# Fitting a nanobody to a greasy patch with an acidic rim

A protein surface that sets exposed hydrophobic side chains among carboxylates poses a double problem. A binder has to cover the nonpolar groups closely, yet it cannot strip water from the neighboring charges without offering them something in return. The D-alanyl carrier protein of Staphylococcus presented such a surface, built from helices and an adjoining loop.

Target sequence: MDIKNQILNILADIAGDSIVKDNLDIAIFEEGIIDSFKTIELLLAIENQLGIDVSITDFDREAWATPNKIIALLSAKQ

Starting nanobody (VHH): DVQLVESGGGLVQPGGSLRLSCAASGFTFSSYLMGWFRQAPGKEREFIGAINPSGSKAFYAVSEWGRFTISRDNSKNTLYLQMNSLRPEDTAVYYCAALLVNPRTSRISPAYWGQGTLVTVSS

Computed backbone of the complex, before any changes:
Amino acid sequence: MDIKNQILNILADIAGDSIVKDNLDIAIFEEGIIDSFKTIELLLAIENQLGIDVSITDFDREAWATPNKIIALLSAKQ
Amino acid sequence: DVQLVESGGGLVQPGGSLRLSCAASGFTFSSYLMGWFRQAPGKEREFIGAINPSGSKAFYAVSEWGRFTISRDNSKNTLYLQMNSLRPEDTAVYYCAALLVNPRTSRISPAYWGQGTLVTVSS
């Protein structure tokens, strides 16, 4: 499974909403889809499931604002 | 019996600092992800941040406030929250919690809560 689909599956599971797979430019924090607590779950899921160490980069709401941005960011790290 | 006891709350002027402590007993403190939450009057409980079991990595709620630092001392079974540059909107009851992380799904659930300590920021 490619990293894009893995990221989208993680996002949908943490959000509890598949809209993140339908609108890859949705503002996940501004729309309240991913709150601060779910953000921690997301970071842990990315590390545990994808093996990407997010501790090297500080979390940034602007850089992680949409599914497309997260895909671009994490794809560059692989 | 599991206990989490917060202390260090009180009245502080805007711009001031407080250090909160959370003393833990009755469980293996060093095995838990530990978190801080707060609840302002009339609002829902808000996540502030968490720190991994070893204390090497802290996670903070997304905000520009950079004023809070979470730390822990596993030899003393104590979790800390350093709060600087306090503002009236920081007035809340502050809670510590021991958090369980599901190893399969990475979902987080609070296992234990403290009783809370009141922080009032007012001139």

Every structure and every effect on binding described here was predicted by computation, not measured. Residues are numbered sequentially along each chain, without an antibody numbering scheme. Each step applied swaps to the working design, the best nanobody so far. At the outset this was the starting sequence, which the model could not place reliably on the target.

## Step 1: M34L and S106T

M34L in CDR1 and S106T in CDR3 were together predicted to be neutral. Both swaps were conservative, one exchanging hydrophobic side chains and the other adding a methyl group. The nanobody still had no dependable placement, so there were no contacts to interpret, and the starting sequence was retained.

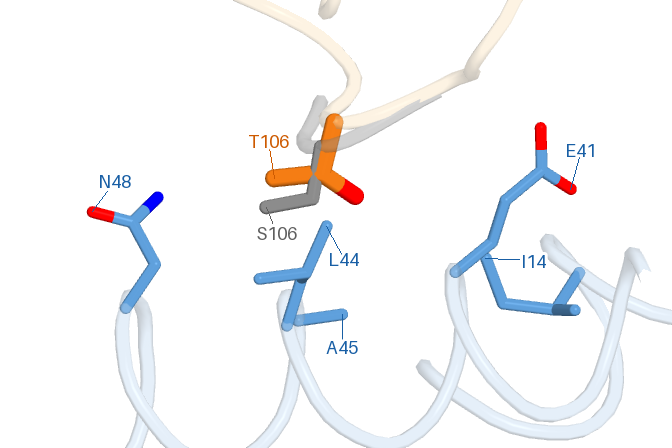
S106T is shown near target E41, L44 and N48, with the old side chain gray, the new one orange and target residues blue. Each close-up shows one of several predicted models, with close polar atoms joined by dashes; the description keeps to bonds found in a majority of the models.

## Step 2: S106T and P110Y

With S106T and P110Y, both in CDR3, the modelled interaction became much stronger. A defined complex emerged, in which binder T106 rested against target L44 and N48. Threonine's methyl and hydroxyl groups plausibly suited this boundary between nonpolar and polar surface.

Binder Y110 made no lasting contact, although removing proline's backbone constraint may have let the loop adopt a better shape. S106T had not helped alongside M34L, which suggested a role for P110Y without isolating it. This variant became the working design.

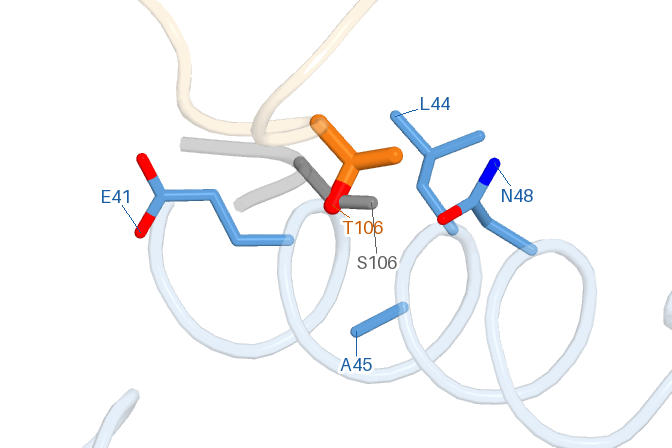
S106T is shown beside target E41, L44, A45 and N48.

## Step 3: S56N, I108V and A111G

The calculation strongly disfavored S56N in CDR2 combined with I108V and A111G in CDR3. Binder S56 had made no regular contact. Binder I108, however, had lain against target F37, I40 and E41, and binder A111 against target F37. Trimming a carbon from each may have weakened their hold on that aromatic ring. The complex became uncertain, and the swaps were dropped.

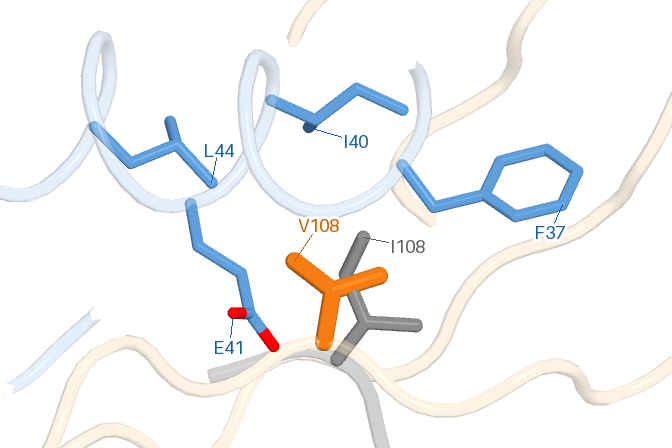
I108V is shown with target F37, I40, E41 and L44.

## Step 4: I108V and A111G

Without S56N, the pair I108V and A111G was still predicted to be highly deleterious. Again no reliable complex formed, so the two CDR3 swaps were sufficient for the loss in this background. Reduced nonpolar surface and the added flexibility of glycine were both possible causes. The working design stayed as it was.

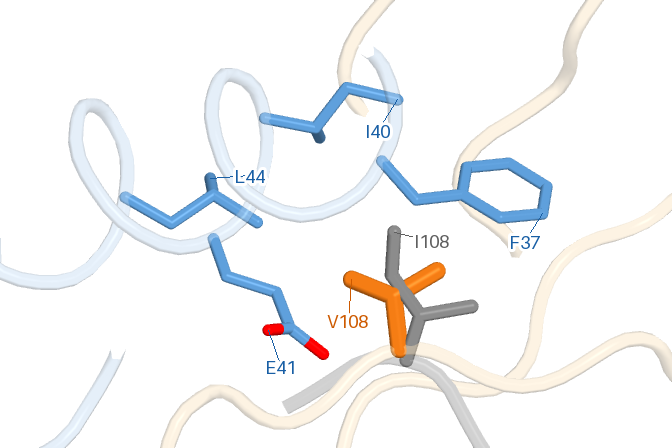
Target F37, I40, E41 and L44 are drawn around the I108V swap.

## Step 5: F59I and T106S

F59I in CDR2 and T106S in CDR3 made the nanobody far less likely to bind, by the model. Binder F59 had covered target L43, L44, V54 and S55, bridging helix and loop, a span that isoleucine may have been too small to match. T106S also removed a methyl group beside target L44. Either swap could have cost the nanobody its defined placement, and neither was kept.

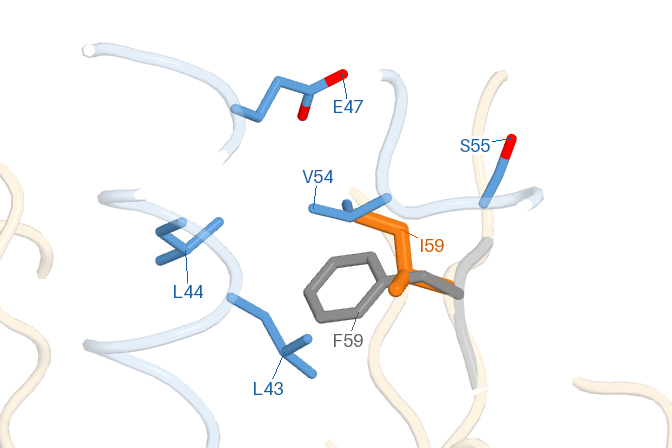
F59I is overlaid on the earlier design's pose, near target L43, L44, V54 and S55.

## Step 6: I108V, S109E and A111G

The CDR3 swaps I108V, S109E and A111G were strongly favored by the calculation. Binder V108 kept the backbone hydrogen bond and packing with target E41 but gave up target F37 and I40, while binder G111 only grazed target F37. Elsewhere, binder L33 gained contact with target I40, binder F47 with target F59, and binder A97 with target F37. The contact between the two chains' F37 residues was lost.

Only S109E distinguished this variant from that of step 4, so it accounted for the reversal. Yet neither serine nor glutamate at this position touched the target consistently, and the contacts did not explain the effect. An influence on loop shape was one possibility. All three swaps entered the working design.

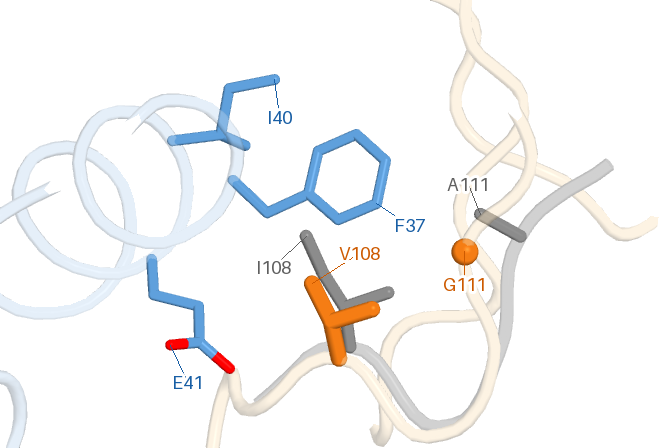
I108V and A111G are shown with target F37, I40 and E41.

## Step 7: A58T and T106S

The modelled interaction weakened with A58T in CDR2 and T106S in CDR3. Binder T58 brushed target S55, where alanine had made no steady contact. Binder S106 touched target L44 and A45 and formed hydrogen bonds to target N48 and the A45 backbone. New hydrogen bonds need not be a net gain, since they replace bonds to water, and these may not have repaid the lost methyl group. A58T could also have contributed, and both swaps were discarded.

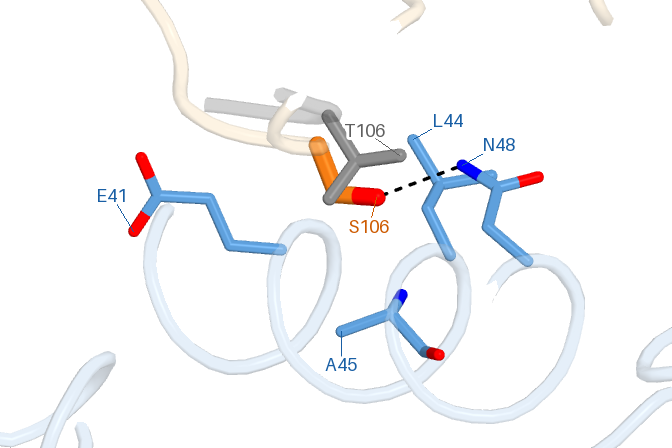
T106S is shown near target E41, L44, A45 and N48.

## Step 8: L99I and T106A

L99I and T106A, both in CDR3, were predicted to be very deleterious. Binder I99 preserved leucine's contact with target F37 and added target I40. Binder A106, in contrast, only skimmed target E41, L44, A45 and N48. Loss of threonine's close fit was a plausible cause, though the altered branching at binder position 99 could not be excluded. Neither swap was carried forward.

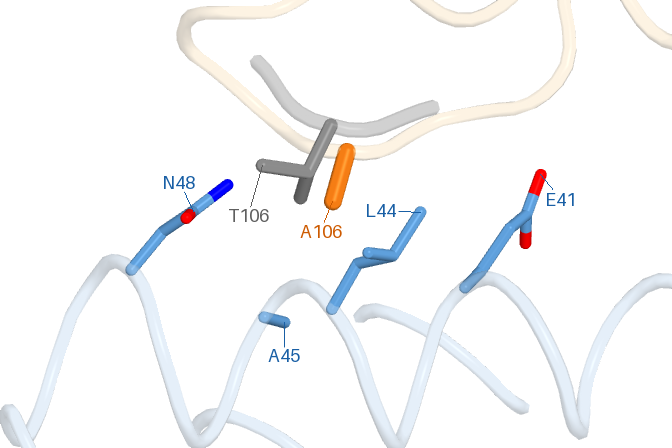
T106A is shown with target E41, L44, A45 and N48.

## Step 9: F59Y, R107N and Y112R

Binding became much less likely in the model with F59Y in CDR2 and R107N and Y112R in CDR3. Binder R107 had formed salt bridges with target D13 and E41, hydrogen-bonded to the D13 backbone and leaned on target I14. A short, neutral asparagine could hardly do all this. F59Y added a hydroxyl near target L43, L44 and V54, and Y112R replaced a ring that had lightly touched target F37. No clear complex remained to help separate these effects, and the variant was set aside.

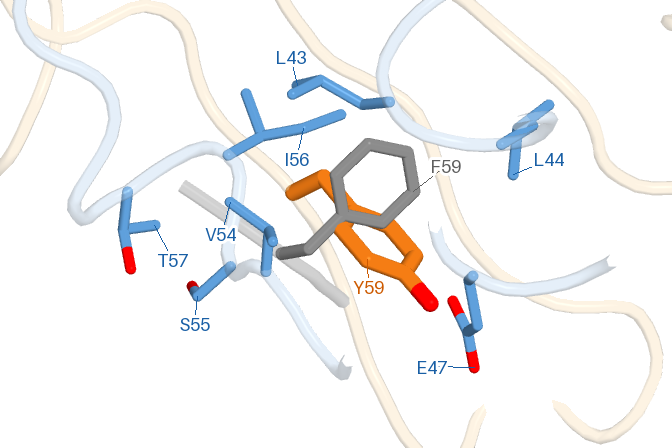
F59Y is shown near target L43, L44, E47 and V54.

## Step 10: K57R and R107M

K57R in CDR2 and R107M in CDR3 greatly weakened the modelled interaction. Binder K57 had paired with target E47 and D53, and arginine preserved its charge in a different shape. Methionine at binder position 107 offered a long nonpolar chain but no charge for target D13 and E41, making it the likelier reason that the placement became unreliable. The working design was unchanged.

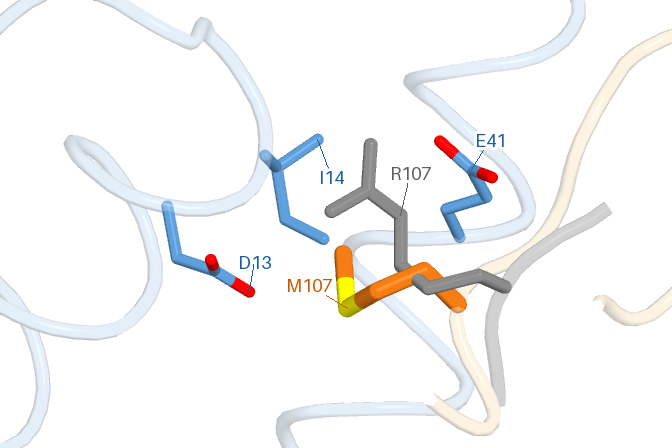
R107M is overlaid on the earlier design's pose, beside target D13, I14 and E41.

## Step 11: T106K and R107K

The adjacent CDR3 swaps T106K and R107K were heavily disfavored by the calculation. Extra positive charge did not secure a defined complex, even on this acidic target. Lysine may have been too long for threonine's place against target L44 and N48, or unable to bridge two carboxylates as arginine's broad guanidinium group had. Both swaps were rejected.

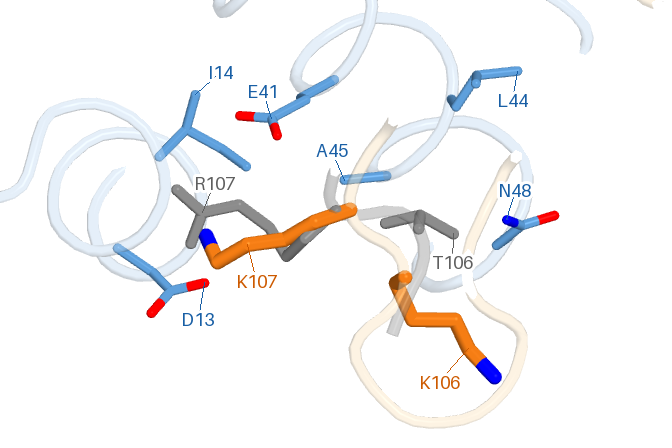
T106K and R107K are shown with target D13, E41, L44 and N48.

## Step 12: L33W, T106K and Y112I

A large deleterious effect was predicted for L33W in CDR1 with T106K and Y112I in CDR3. Tryptophan may have crowded target I40, which binder L33 had touched, while lysine again put a charge beside target L44. Binder Y112 had made only glancing contact with target F37. The model found no convincing arrangement, and the swaps were not retained.

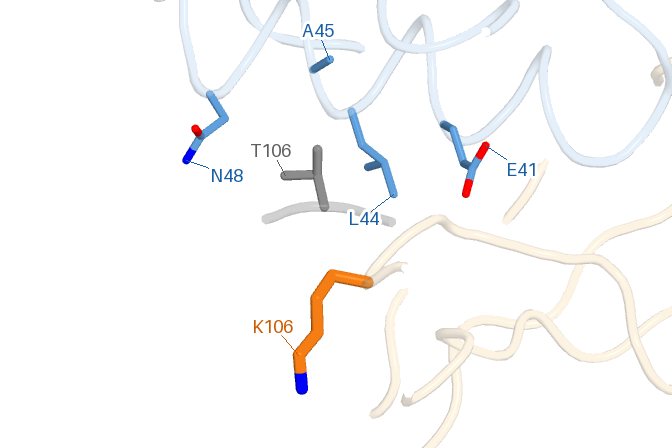
T106K is overlaid on the earlier design's pose, near target E41, L44, A45 and N48.

## Step 13: V108I and G111A

Reversing two earlier CDR3 swaps, through V108I and G111A, made the modelled interaction weaker. Both larger residues regained target F37, binder I108 also reached target I40, and the two F37 rings met again. However, binder L33 lost target I40, and binder F47 lost target T39 and L43. Fuller local packing apparently came at the expense of the fit elsewhere. With binder E109 present, the calculation thus preferred the smaller pair, the opposite of step 4, and that pair stayed.

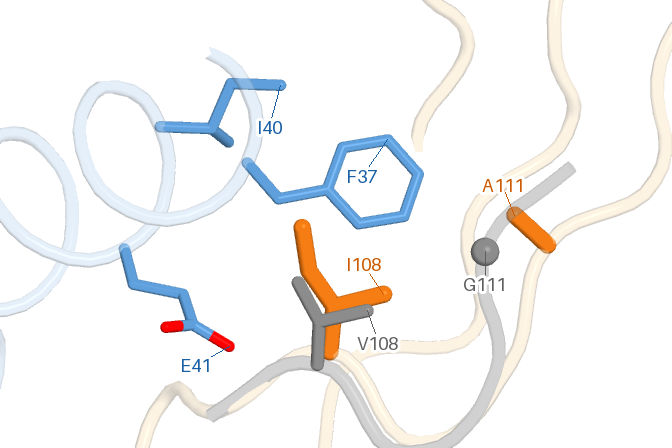
V108I and G111A are shown beside target F37, I40 and E41.

## Step 14: L99S, V101L and T106Y

By the model, the CDR3 swaps L99S, V101L and T106Y left the nanobody far less likely to bind. Serine removed the hydrocarbon that binder L99 had laid against target F37. The other two swaps enlarged residues that had both touched target L44. A gap in one place or crowding in the other could have explained the uncertain placement, and the variant was dropped.

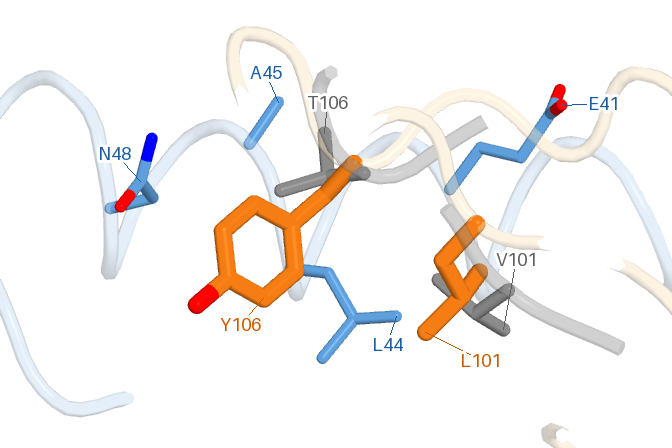
T106Y and V101L are shown with target E41, L44, A45 and N48.

## Step 15: L99H and R107E

The calculation sharply disfavored L99H and R107E in CDR3. Histidine brought a polar ring to leucine's contact with target F37, and glutamate put a negative charge where arginine had joined target D13 and E41. Repulsion was a reasonable, though unisolated, explanation for the loss of a defined complex. Neither swap was adopted.

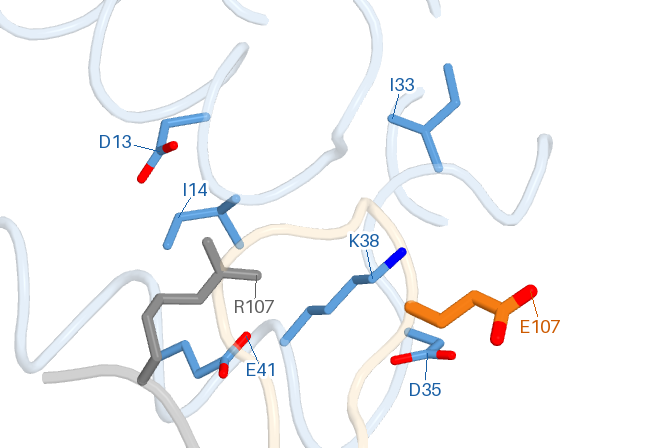
R107E is overlaid on the earlier design's pose, near target D13, I14, D35 and E41.

## Step 16: L33G, K57N and V101Y

L33G, K57N and V101Y, one in each CDR, were predicted to be severely deleterious. Glycine removed the side chain that had met target I40, asparagine could not form the salt bridges to target E47 and D53, and tyrosine added bulk beside target L44. Any of these might have left the complex ill-defined, and the working design stood.

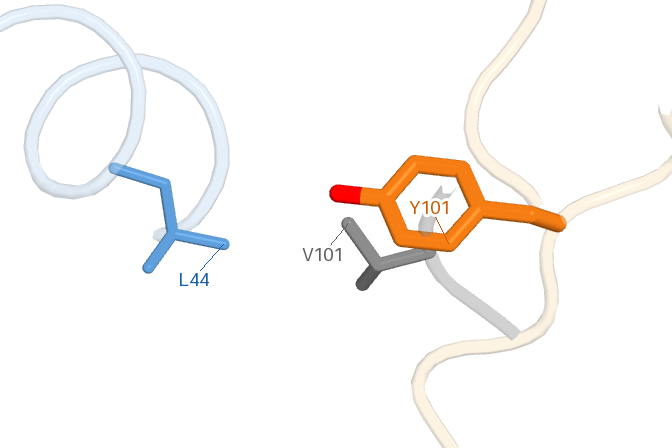
V101Y is overlaid on the earlier design's pose, beside target L44.

## Step 17: T106N, V108I and G111A

The modelled interaction grew much weaker with T106N, V108I and G111A in CDR3. As in step 13, the larger pair recovered target F37, while binder L33 lost target I40 and binder F47 lost target L43. Binder N106 touched target L44 and A45 and hydrogen-bonded to target N48, and binder R107 gained a bond to the backbone of target I14.

Despite these additions, the decline exceeded that of step 13, which differed only in lacking T106N. This suggested that threonine's compact shape mattered more than an extra polar bond. The swaps were discarded.

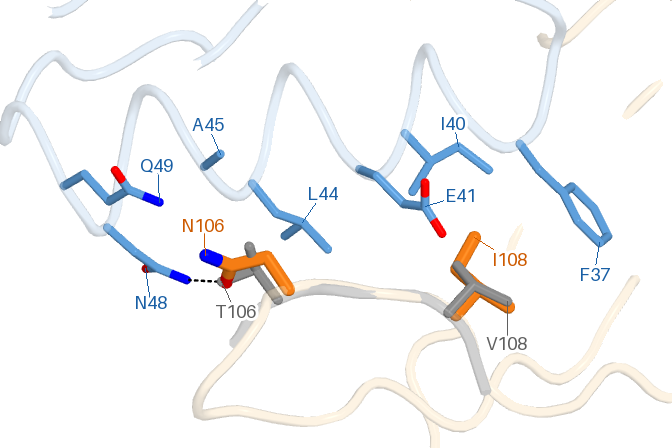
T106N and V108I are shown with target F37, I40, L44 and N48.

## Step 18: L33F, A50W and A97I

L33F in CDR1, A50W in CDR2 and A97I in CDR3 were strongly disfavored by the calculation. Binder L33 had rested on target I40, binder A50 had just reached it, and binder A97 had met target F37. Enlarging all three probably overfilled the interface, for no reliable placement survived. None was kept.

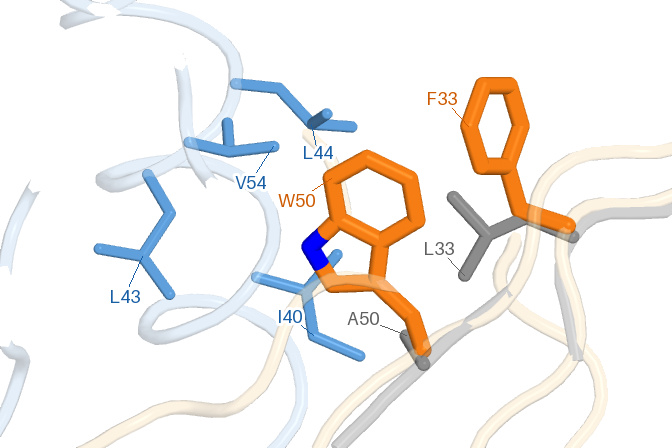
A50W and L33F are overlaid on the earlier design's pose, near target I40, L43, L44 and V54.

## The resulting design and the target's preferences

The best design overall came from step 6. It carried S106T, I108V, S109E, P110Y and A111G, all in CDR3, and was far more likely to bind than the start, by the model.

Final sequence: DVQLVESGGGLVQPGGSLRLSCAASGFTFSSYLMGWFRQAPGKEREFIGAINPSGSKAFYAVSEWGRFTISRDNSKNTLYLQMNSLRPEDTAVYYCAALLVNPRTTRVEYGYWGQGTLVTVSS

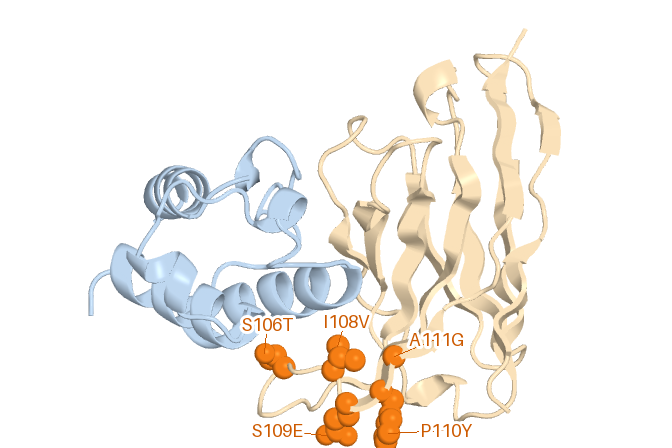
The whole complex is shown with the target pale blue, the binder pale orange and side chains that differ from the start as orange spheres.

The predictions favored a closely fitted hydrophobic center. Binder A97 and L99 met target F37, binder L33 met target I40, and binder F59 and V101 covered target L44. Framework residues, which no swap tested, extended this surface: binder F37, F47 and W113 lay along the target helix, while binder A61 and V62 met the target loop, V62 through a backbone hydrogen bond with target F59.

At the rim, the predictions favored well-placed positive charges, with binder R107 facing target D13 and E41 and binder K57 facing target E47 and D53. They also favored threonine at binder position 106, against target L44 and N48, and the small V108 and G111 when accompanied by E109. Binder E109 and Y110 belonged to the preferred loop despite lacking steady contacts.

Disfavored designs added bulk at binder positions 33, 50, 97, 101 or 106, put polar groups at 99, or replaced binder K57, F59 or R107. Because those swaps came in combinations, the individual warnings remained inferences. Throughout, the predictions favored the fit of the whole surface over an extra local contact or hydrogen bond.